# Designing a minibinder against a DUF600 family protein

The target is a DUF600 family protein from Rhizobiaceae, and the sequence shown may be a single domain of it. The binder has 94 residues.

Target sequence: MSDNSDFMQAIAEGVARYLNAEPIGWEEFSVVVEIDDQGYVSGTYGYAYTTTGDPSAFAPDIDDIEDAVHAYWESLRPANDKGFIKMLFQANRHTGKVNADFEYDNSARWAVTPANIDDIISLLRPNLKSISSINDHGAELLGEYAVPNVRKGPEGDLDR

Starting binder: MRRRRTVVVFRIRPPADTPIIDIEIIRVEDDDGDVEVEVDVEVEQRPPRPRRPRPRYRNYRREFVFELPGFTVIILVQVLRDGTVRVTVRIRPQ

Folding the sequences together gives this model.
């Protein structure tokens, strides 16, 4: 059973399913996923990015991603230890690259605050256009896997 | 600079036997510096999830504080003993 890439692919597919069902254009997204002490999703928020327009705020449907997030959380949790409390999950539709970054202690990480609200959209913007965006944990494990289903018929019309 | 529009969207699931709560906060500042804040809250009833622990009736209480330029938005989510979800929104200008 392939573990890491399967979990991340399922998460990315769940987020993309939500975005593709909305009138939201996207080439990249960032989603912050909040996790309770039992490994279930307690909250989501994020932004969808394009090269041609302003980013769009959104929150993926919790039910679309929770099973995959919980399984990922369990797979990364050492023997009955605490798992992560937040995850920043990012994807690029064009390159098929994904990134996951985990927070175990600081519930304020990636939070929208008065001090950062004008900058948070930029601070959360993915940098997945090149391999140099590898972080210390998740990105190296997924650098070769395409996660979003990039084979789209009518929805794949990229020239506007 | 004409107007600035800031949007934040959250989905929250309290741990009790409760639905998903959708929160959208929209802040608009016009050219005169006037600020308007709108908070939309929706409650989405969902079927129970097979993998979630059985809900327990208890006084769940969680406060979300969003300090925006010119405004503070305070959202209080409570789950009462009978499973009723109560959402209180308070907006305070600065």
């Amino acid at each position: 059973m392939s573990d890491n890439s399967d979990f991340m692919q399922a998460i990315a597919e769940g987020v993309a399913r939500y975005l593709n069902a909305e009138p939201i254009g996207w080439e990249e997204f960032s989603v912050v996923v909040e996790i309770d002490d039992q490994g279930y999703v307690s909250g989501t928020y994020g932004y969808a990015y394009t090269t041609t327009g302003d980013p769009s705020a959104f929150a993926p449907d919790i039910d679309d991603i929770e099973d995959a997030v919980h399984a990922y959380w369990e797979s990364l949790r050492p023997a009955n230890d605490k798992g992560f409390i937040k995850m920043l999950f990012q994807a690029n539709r064009h390159t098929g690259k994904v990134n996951a970054d985990f927070e175990y202690d600081n519930s304020a990480r990636w939070a929208v605050t008065p001090a950062n609200i004008d900058d948070i959209i930029s601070l959360l913007r993915p940098n997945l256009k090149s391999i140099s965006s590898i972080n210390d944990h998740g990105a190296e494990l997924l650098g070769e896997y395409a996660v979003p289903n990039v084979r789209k018929g009518p929805e794949g019309d990229l020239d506007r | 600079m004409r107007r600035r529009r800031t949007v934040v969207v959250f989905r929250i699931r309290p741990p009790a036997d409760t639905p998903i709560i959708d929160i959208e906060i929209i802040r608009v500042e016009d050219d005169d510096g006037d600020v308007e804040v709108e908070v939309d809250v929706e409650v989405e009833q969902r079927p129970p999830r097979p993998r979630r622990p059985r809900p327990r009736y208890r006084n769940y209480r969680r406060e979300f504080v969003f300090e925006l330029p010119g405004f503070t938005v305070i959202i209080l989510v409570q789950v009462l003993r009978d499973g009723t979800v109560r959402v209180t929104v308070r907006i305070r200008p600065q």

The site on the target includes strand residues S42 to Y47 and S56 to A59, an acidic stretch from D61 to D67, and nonpolar V112, P114 and I117. All structures and binding effects described here are computed, not measured. Each design mutates the current lead, the best binder so far, and is compared with it.

## Design 1

Problem: What does R46W, in a binder loop, do to the starting design?

Solution: The design is predicted to bind more weakly, so the starting binder remains the current lead. R46 forms salt bridges with target D61 and D63, whereas uncharged W46 finds no steady partner. The pose shifts, and binder R49 and R52 also lose salt bridges. The positive charge probably helps anchor this loop.

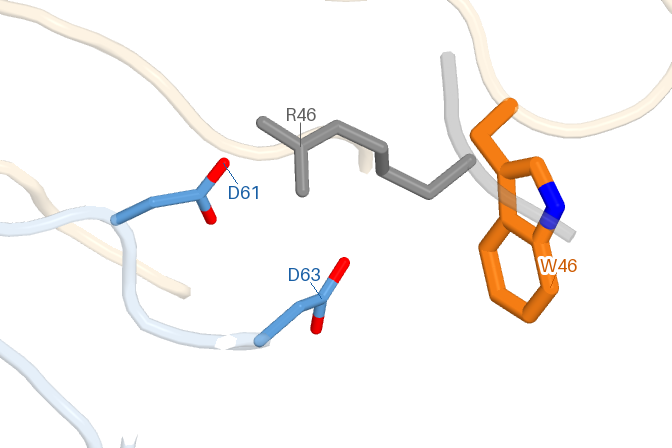
R46W near target D61 and D63, with the old side chain gray, the new one orange and target residues blue. The close-ups each come from a single predicted structure, whose polar contacts are dashed; the text follows the consensus of the predictions, so the two can differ.

## Design 2

Problem: How do the loop mutations A16P and R51N fare together?

Solution: The pair is predicted to bind more tightly and is carried forward. Position 16 has no steady target contact before or after. R51 grazes target Y40 and D67, and N51 grazes only Y40. Elsewhere, binder F10 gains packing on target V112, and binder R11 engages target P60. The mutated residues' own contacts do not explain the gain, and neither mutation can be credited alone.

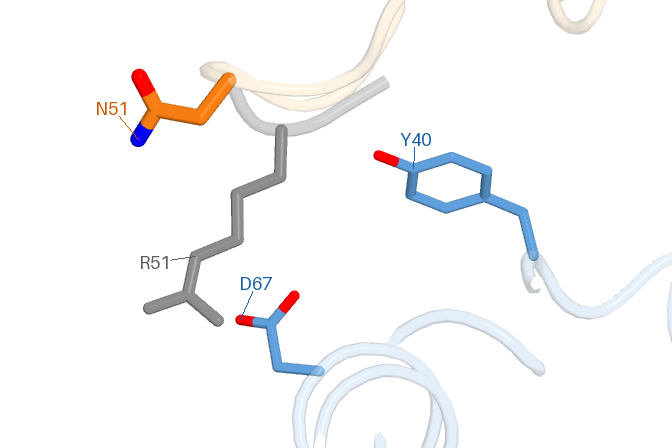
R51N with target Y40 and D67.

## Design 3

Problem: What follows from R11Q, in the binder's first strand?

Solution: This design is predicted to bind more tightly and becomes the current lead. R11 lies along target A59 to I62, hydrogen bonding to the backbone of A59 and P60. Q11 keeps the backbone pairing with target T44 and the packing on I62, and hydrogen bonds to the I62 backbone instead. Binder F66 and L68 gain packing on target V112 and I117, respectively, while some other contacts go. A shorter, neutral amide may fit this spot better.

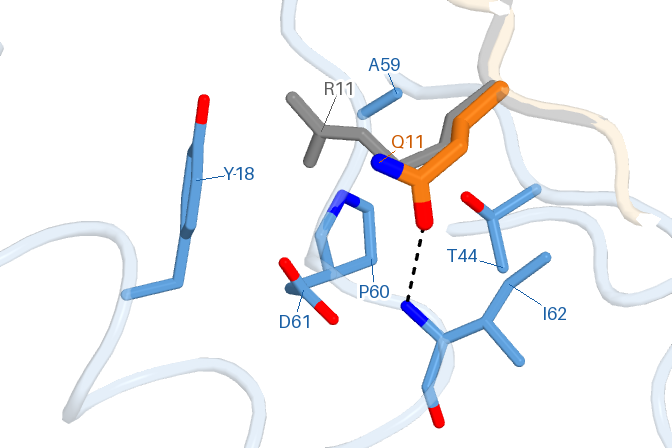
R11Q with target Y18, T44, A59, P60, D61 and I62.

## Design 4

Problem: How does R13W, further along that strand, affect binding?

Solution: The variant is predicted to bind much more weakly and is set aside. W13 preserves the backbone pairing with target S42 and packs on I62 and D63, but R13's salt bridges to target D63 and E66 are gone. Ring packing appears to be a poor substitute for charge pairing here.

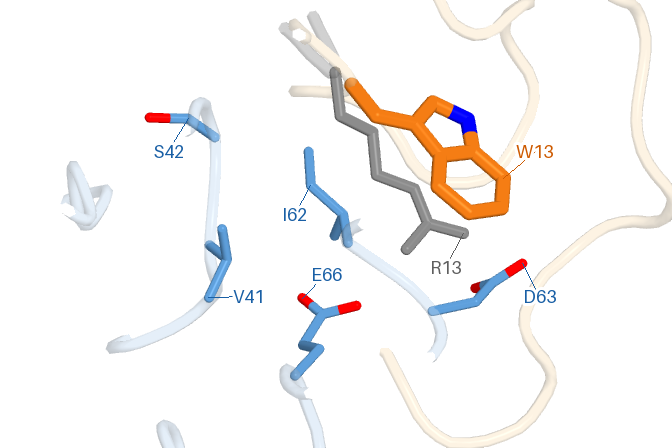
R13W with target V41, S42, I62, D63 and E66.

## Design 5

Problem: What happens when the first strand takes T6M and Q11T?

Solution: Together they give a design predicted to bind much more weakly, and neither is kept. T6 only brushes target A57, while M6 packs on target I117. T11 adds hydrogen bonding to target T44 but lacks Q11's hold on I62. The pose shifts, binder R46 loses its salt bridges, and binder D82 approaches the like-charged target D63. These changes may outweigh the new contacts, though each mutation's share is unknown.

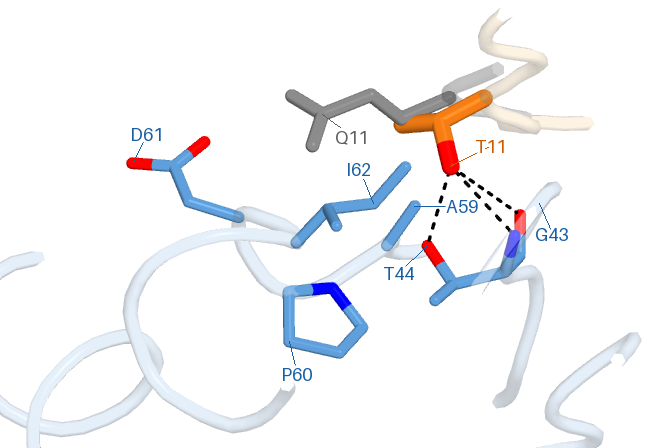
Q11T with target G43, T44, A59, P60, D61 and I62.

## Design 6

Problem: What is the effect of V8T, also in the first strand?

Solution: It is predicted to bind more weakly, so V8 stays. Valine lightly touches target Y47, A57, V112 and I117, and threonine retains all but I117. Binder V7 loses its backbone hydrogen bond to target Y47, and binder F66 and L68 lose their packing. The shapes are similar, so the hydroxyl may be unsettling a largely nonpolar neighborhood.

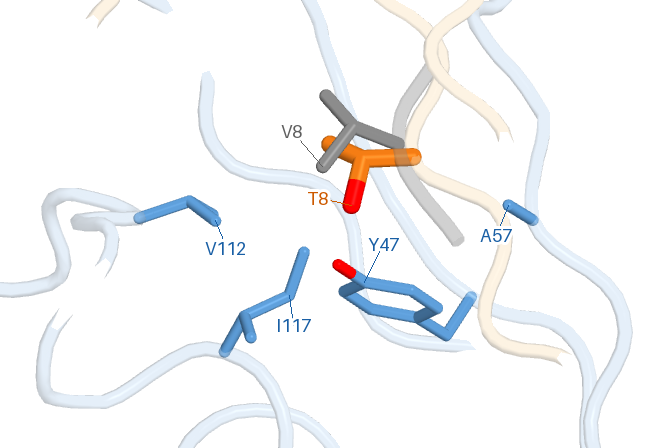
V8T with target Y47, A57, V112 and I117.

## Design 7

Problem: How does R13I compare with the current lead?

Solution: The design is predicted to bind more weakly and is dropped. I13 keeps the backbone pairing with target S42 and packs on S42 and I62, but cannot form salt bridges with D63 and E66. Binder Q11 also loses its hold on target I62. As with tryptophan, the missing charge is a likely cause, although the penalty is smaller.

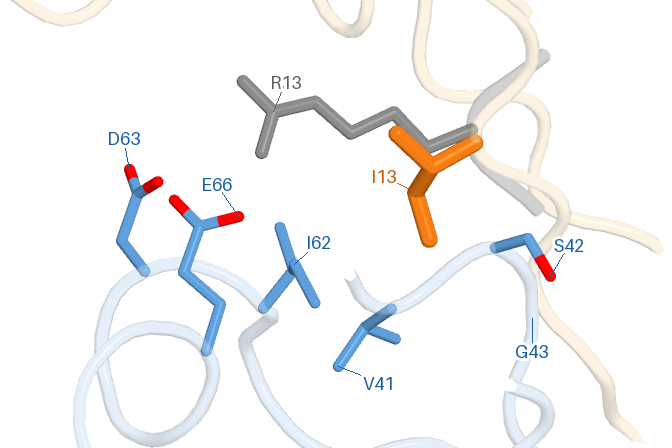
R13I with target V41, S42, G43, I62, D63 and E66.

## Design 8

Problem: What does R46Y do in the binder loop?

Solution: This variant is predicted to bind more weakly, leaving the current lead unchanged. Y46 makes no steady target contact, so the salt bridges to target D61 and D63 vanish, and the pose shifts. Binder Q11 gains a hydrogen bond to D61, apparently too little to compensate. Both aromatic replacements suggest that this position benefits from charge.

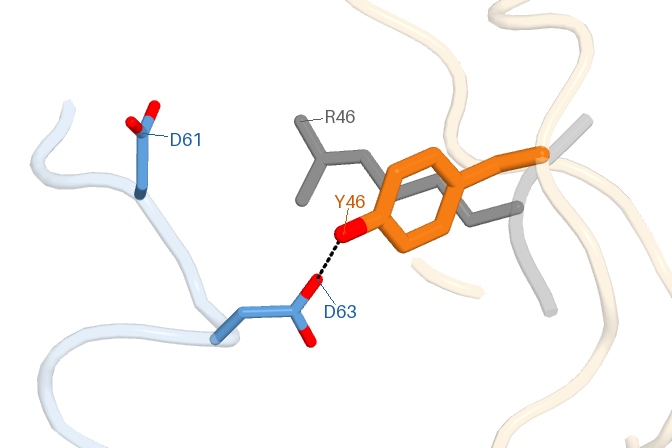
R46Y with target D61 and D63.

## Design 9

Problem: How does the binder respond to F66Y, in its fourth strand?

Solution: It is predicted to bind much more weakly, and F66 is retained. Phenylalanine packs on target V112, whereas Y66 has no steady target contact. In the shifted pose, binder R46 and R49 lose salt bridges, and binder D82 nears the like-charged target D63. The added hydroxyl may be hard to accommodate against a nonpolar surface.

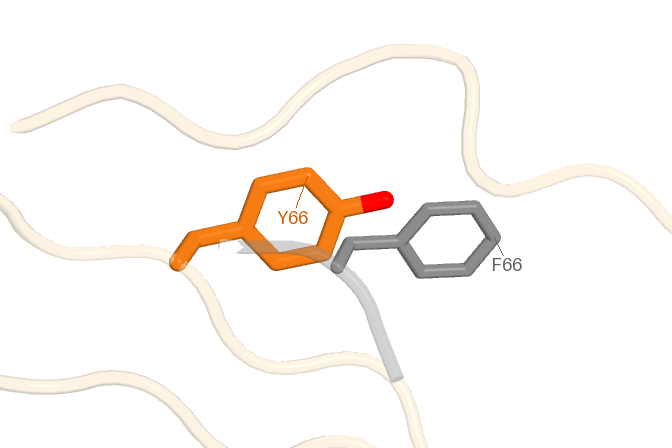
F66Y, with the old binder laid onto the new pose and no target residue near enough to draw.

## Design 10

Problem: What comes of V9A, in the first strand?

Solution: The design is predicted to bind more tightly and takes over as the current lead. V9 packs on target A57, F58 and A59, and A9 only on A57 and F58. However, binder R5 now engages target D54 and P55, and binder T6 pairs backbone to backbone with target A57. The smaller side chain plausibly lets the strand settle closer.

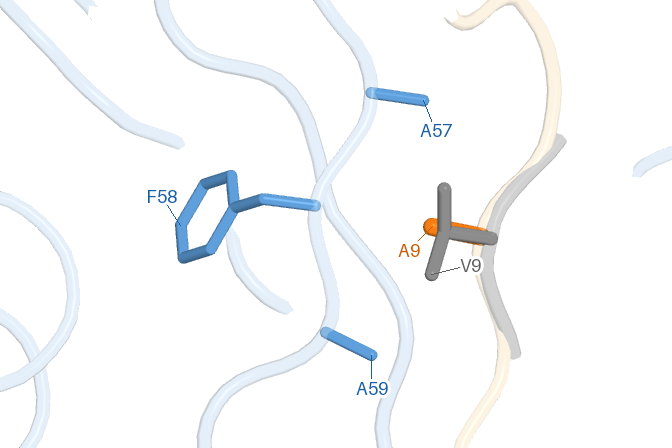
V9A with target A57, F58 and A59.

## Design 11

Problem: What is the result of combining A9Y and Q11W?

Solution: The combination is predicted to bind much more weakly and is not kept. In the current lead, A9 packs on target A57 and F58, and Q11 contacts target T44, D61 and I62. The variant has no reliable modelled pose, so its contacts cannot be read. Crowding by the large rings is plausible, but their effects cannot be separated.

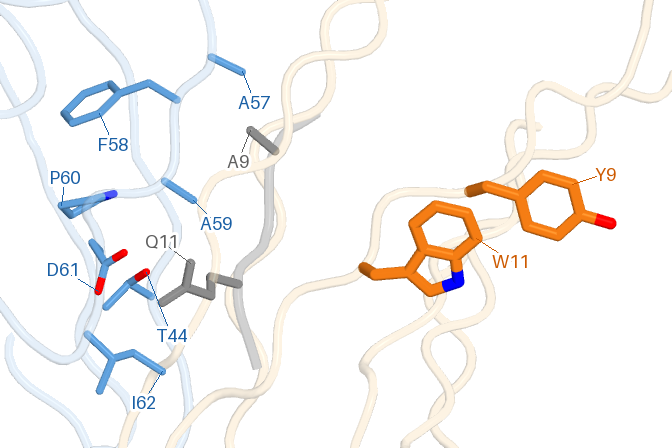
A9Y and Q11W laid onto the earlier design's pose, with target T44, A57, F58, A59, P60, D61 and I62.

## Design 12

Problem: How do F10Y, in the first strand, and R49F, in a loop, fare together?

Solution: The design is predicted to bind about as tightly as the current lead, which stays. Y10 keeps F10's packing on target Y45 and adds packing and a hydrogen bond with target E34. F49 still packs on target E66 but gives up R49's salt bridges to D63, E66 and D67. A gain may offset a loss, or both mutations may matter little.

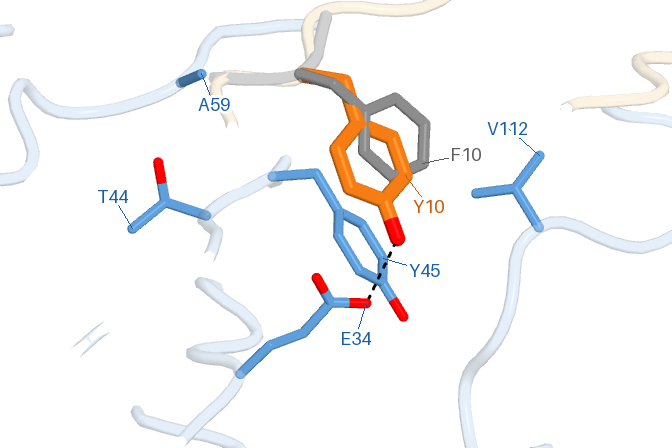
F10Y with target E34, T44, Y45, A59 and V112.

## Design 13

Problem: What does A9R do in the first strand?

Solution: The variant is predicted to bind much more weakly, so A9 remains. R9 packs on target A57 and F58, as alanine does, but binder R5 loses its contacts with target D54 and P55. Those appeared when position 9 shrank, which suggests that a long side chain keeps the strand's end from seating.

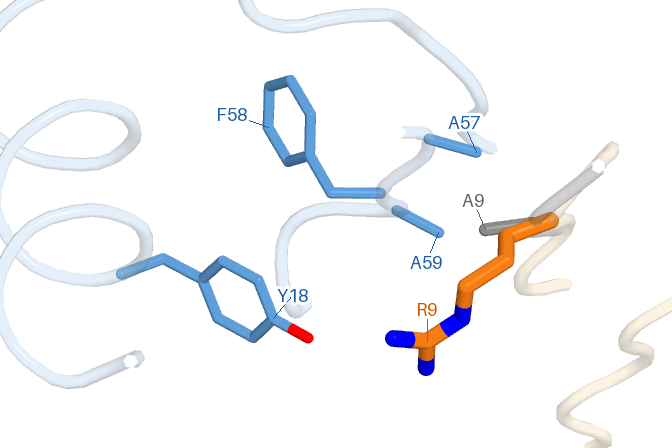
A9R with target Y18, A57, F58 and A59.

## Design 14

Problem: What is the effect of the loop mutation P53V?

Solution: No real change in binding is predicted, and the current lead stands. P53 only skims target Y40, while V53 makes a backbone hydrogen bond to target Q38. At this probably peripheral position, the extra bond seems to count for little.

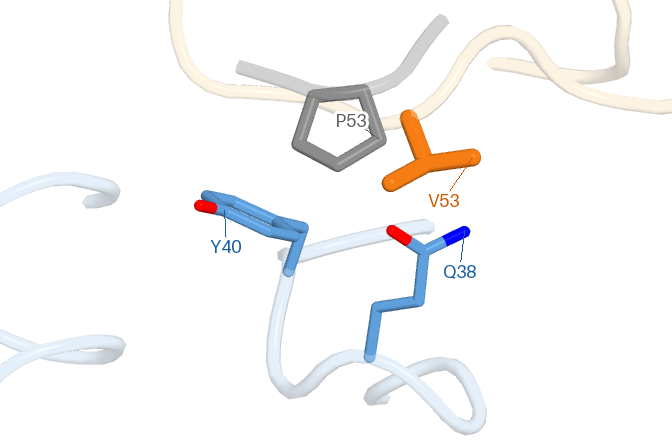
P53V with target Q38 and Y40.

## Design 15

Problem: How does Q11F, in the first strand, affect binding?

Solution: It is predicted to bind much more weakly and is set aside. Q11 pairs with the target T44 backbone, packs on D61 and I62, and hydrogen bonds to the I62 backbone. With F11, no pose can be trusted. A rigid ring without hydrogen-bonding groups probably suits this spot poorly, consistent with the design containing W11.

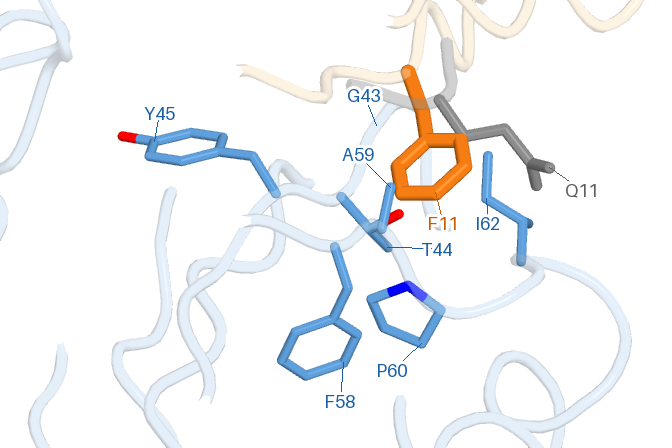
Q11F laid onto the earlier design's pose, with target G43, T44, Y45, F58, A59, P60 and I62.

## What this target wants from a binder

The best design overall is design 10, which carries V9A, R11Q, A16P and R51N. It is predicted to bind much more tightly than the starting binder, with a confidently modelled interface.

Final binder: MRRRRTVVAFQIRPPPDTPIIDIEIIRVEDDDGDVEVEVDVEVEQRPPRPNRPRPRYRNYRREFVFELPGFTVIILVQVLRDGTVRVTVRIRPQ

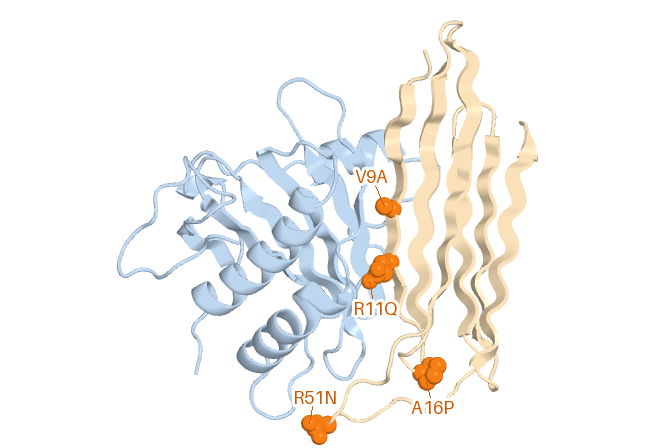
The whole final complex, with the target pale blue, the binder pale orange and side chains that differ from the start as orange spheres.

The predictions favor a binder strand that hydrogen bonds through its backbone, with T6, V7, Q11 and R13 meeting target A57, Y47, T44 and S42, respectively. Along it, they favor a small residue at position 9 against target A57 and F58, and glutamine at position 11 beside target I62.

They also favor arginine at binder positions 13 and 46, facing the acidic patch of target D61, D63 and E66. Binder R49 pairs with this patch too, but its importance is unresolved. Nonpolar side chains are preferred at binder positions 8 and 66, near target V112 and I117.

The changes to avoid, according to the predictions, are bulk at position 9, aromatic rings at 11, hydrophobic replacements at 13 and 46, and added hydroxyls at 8 and 66.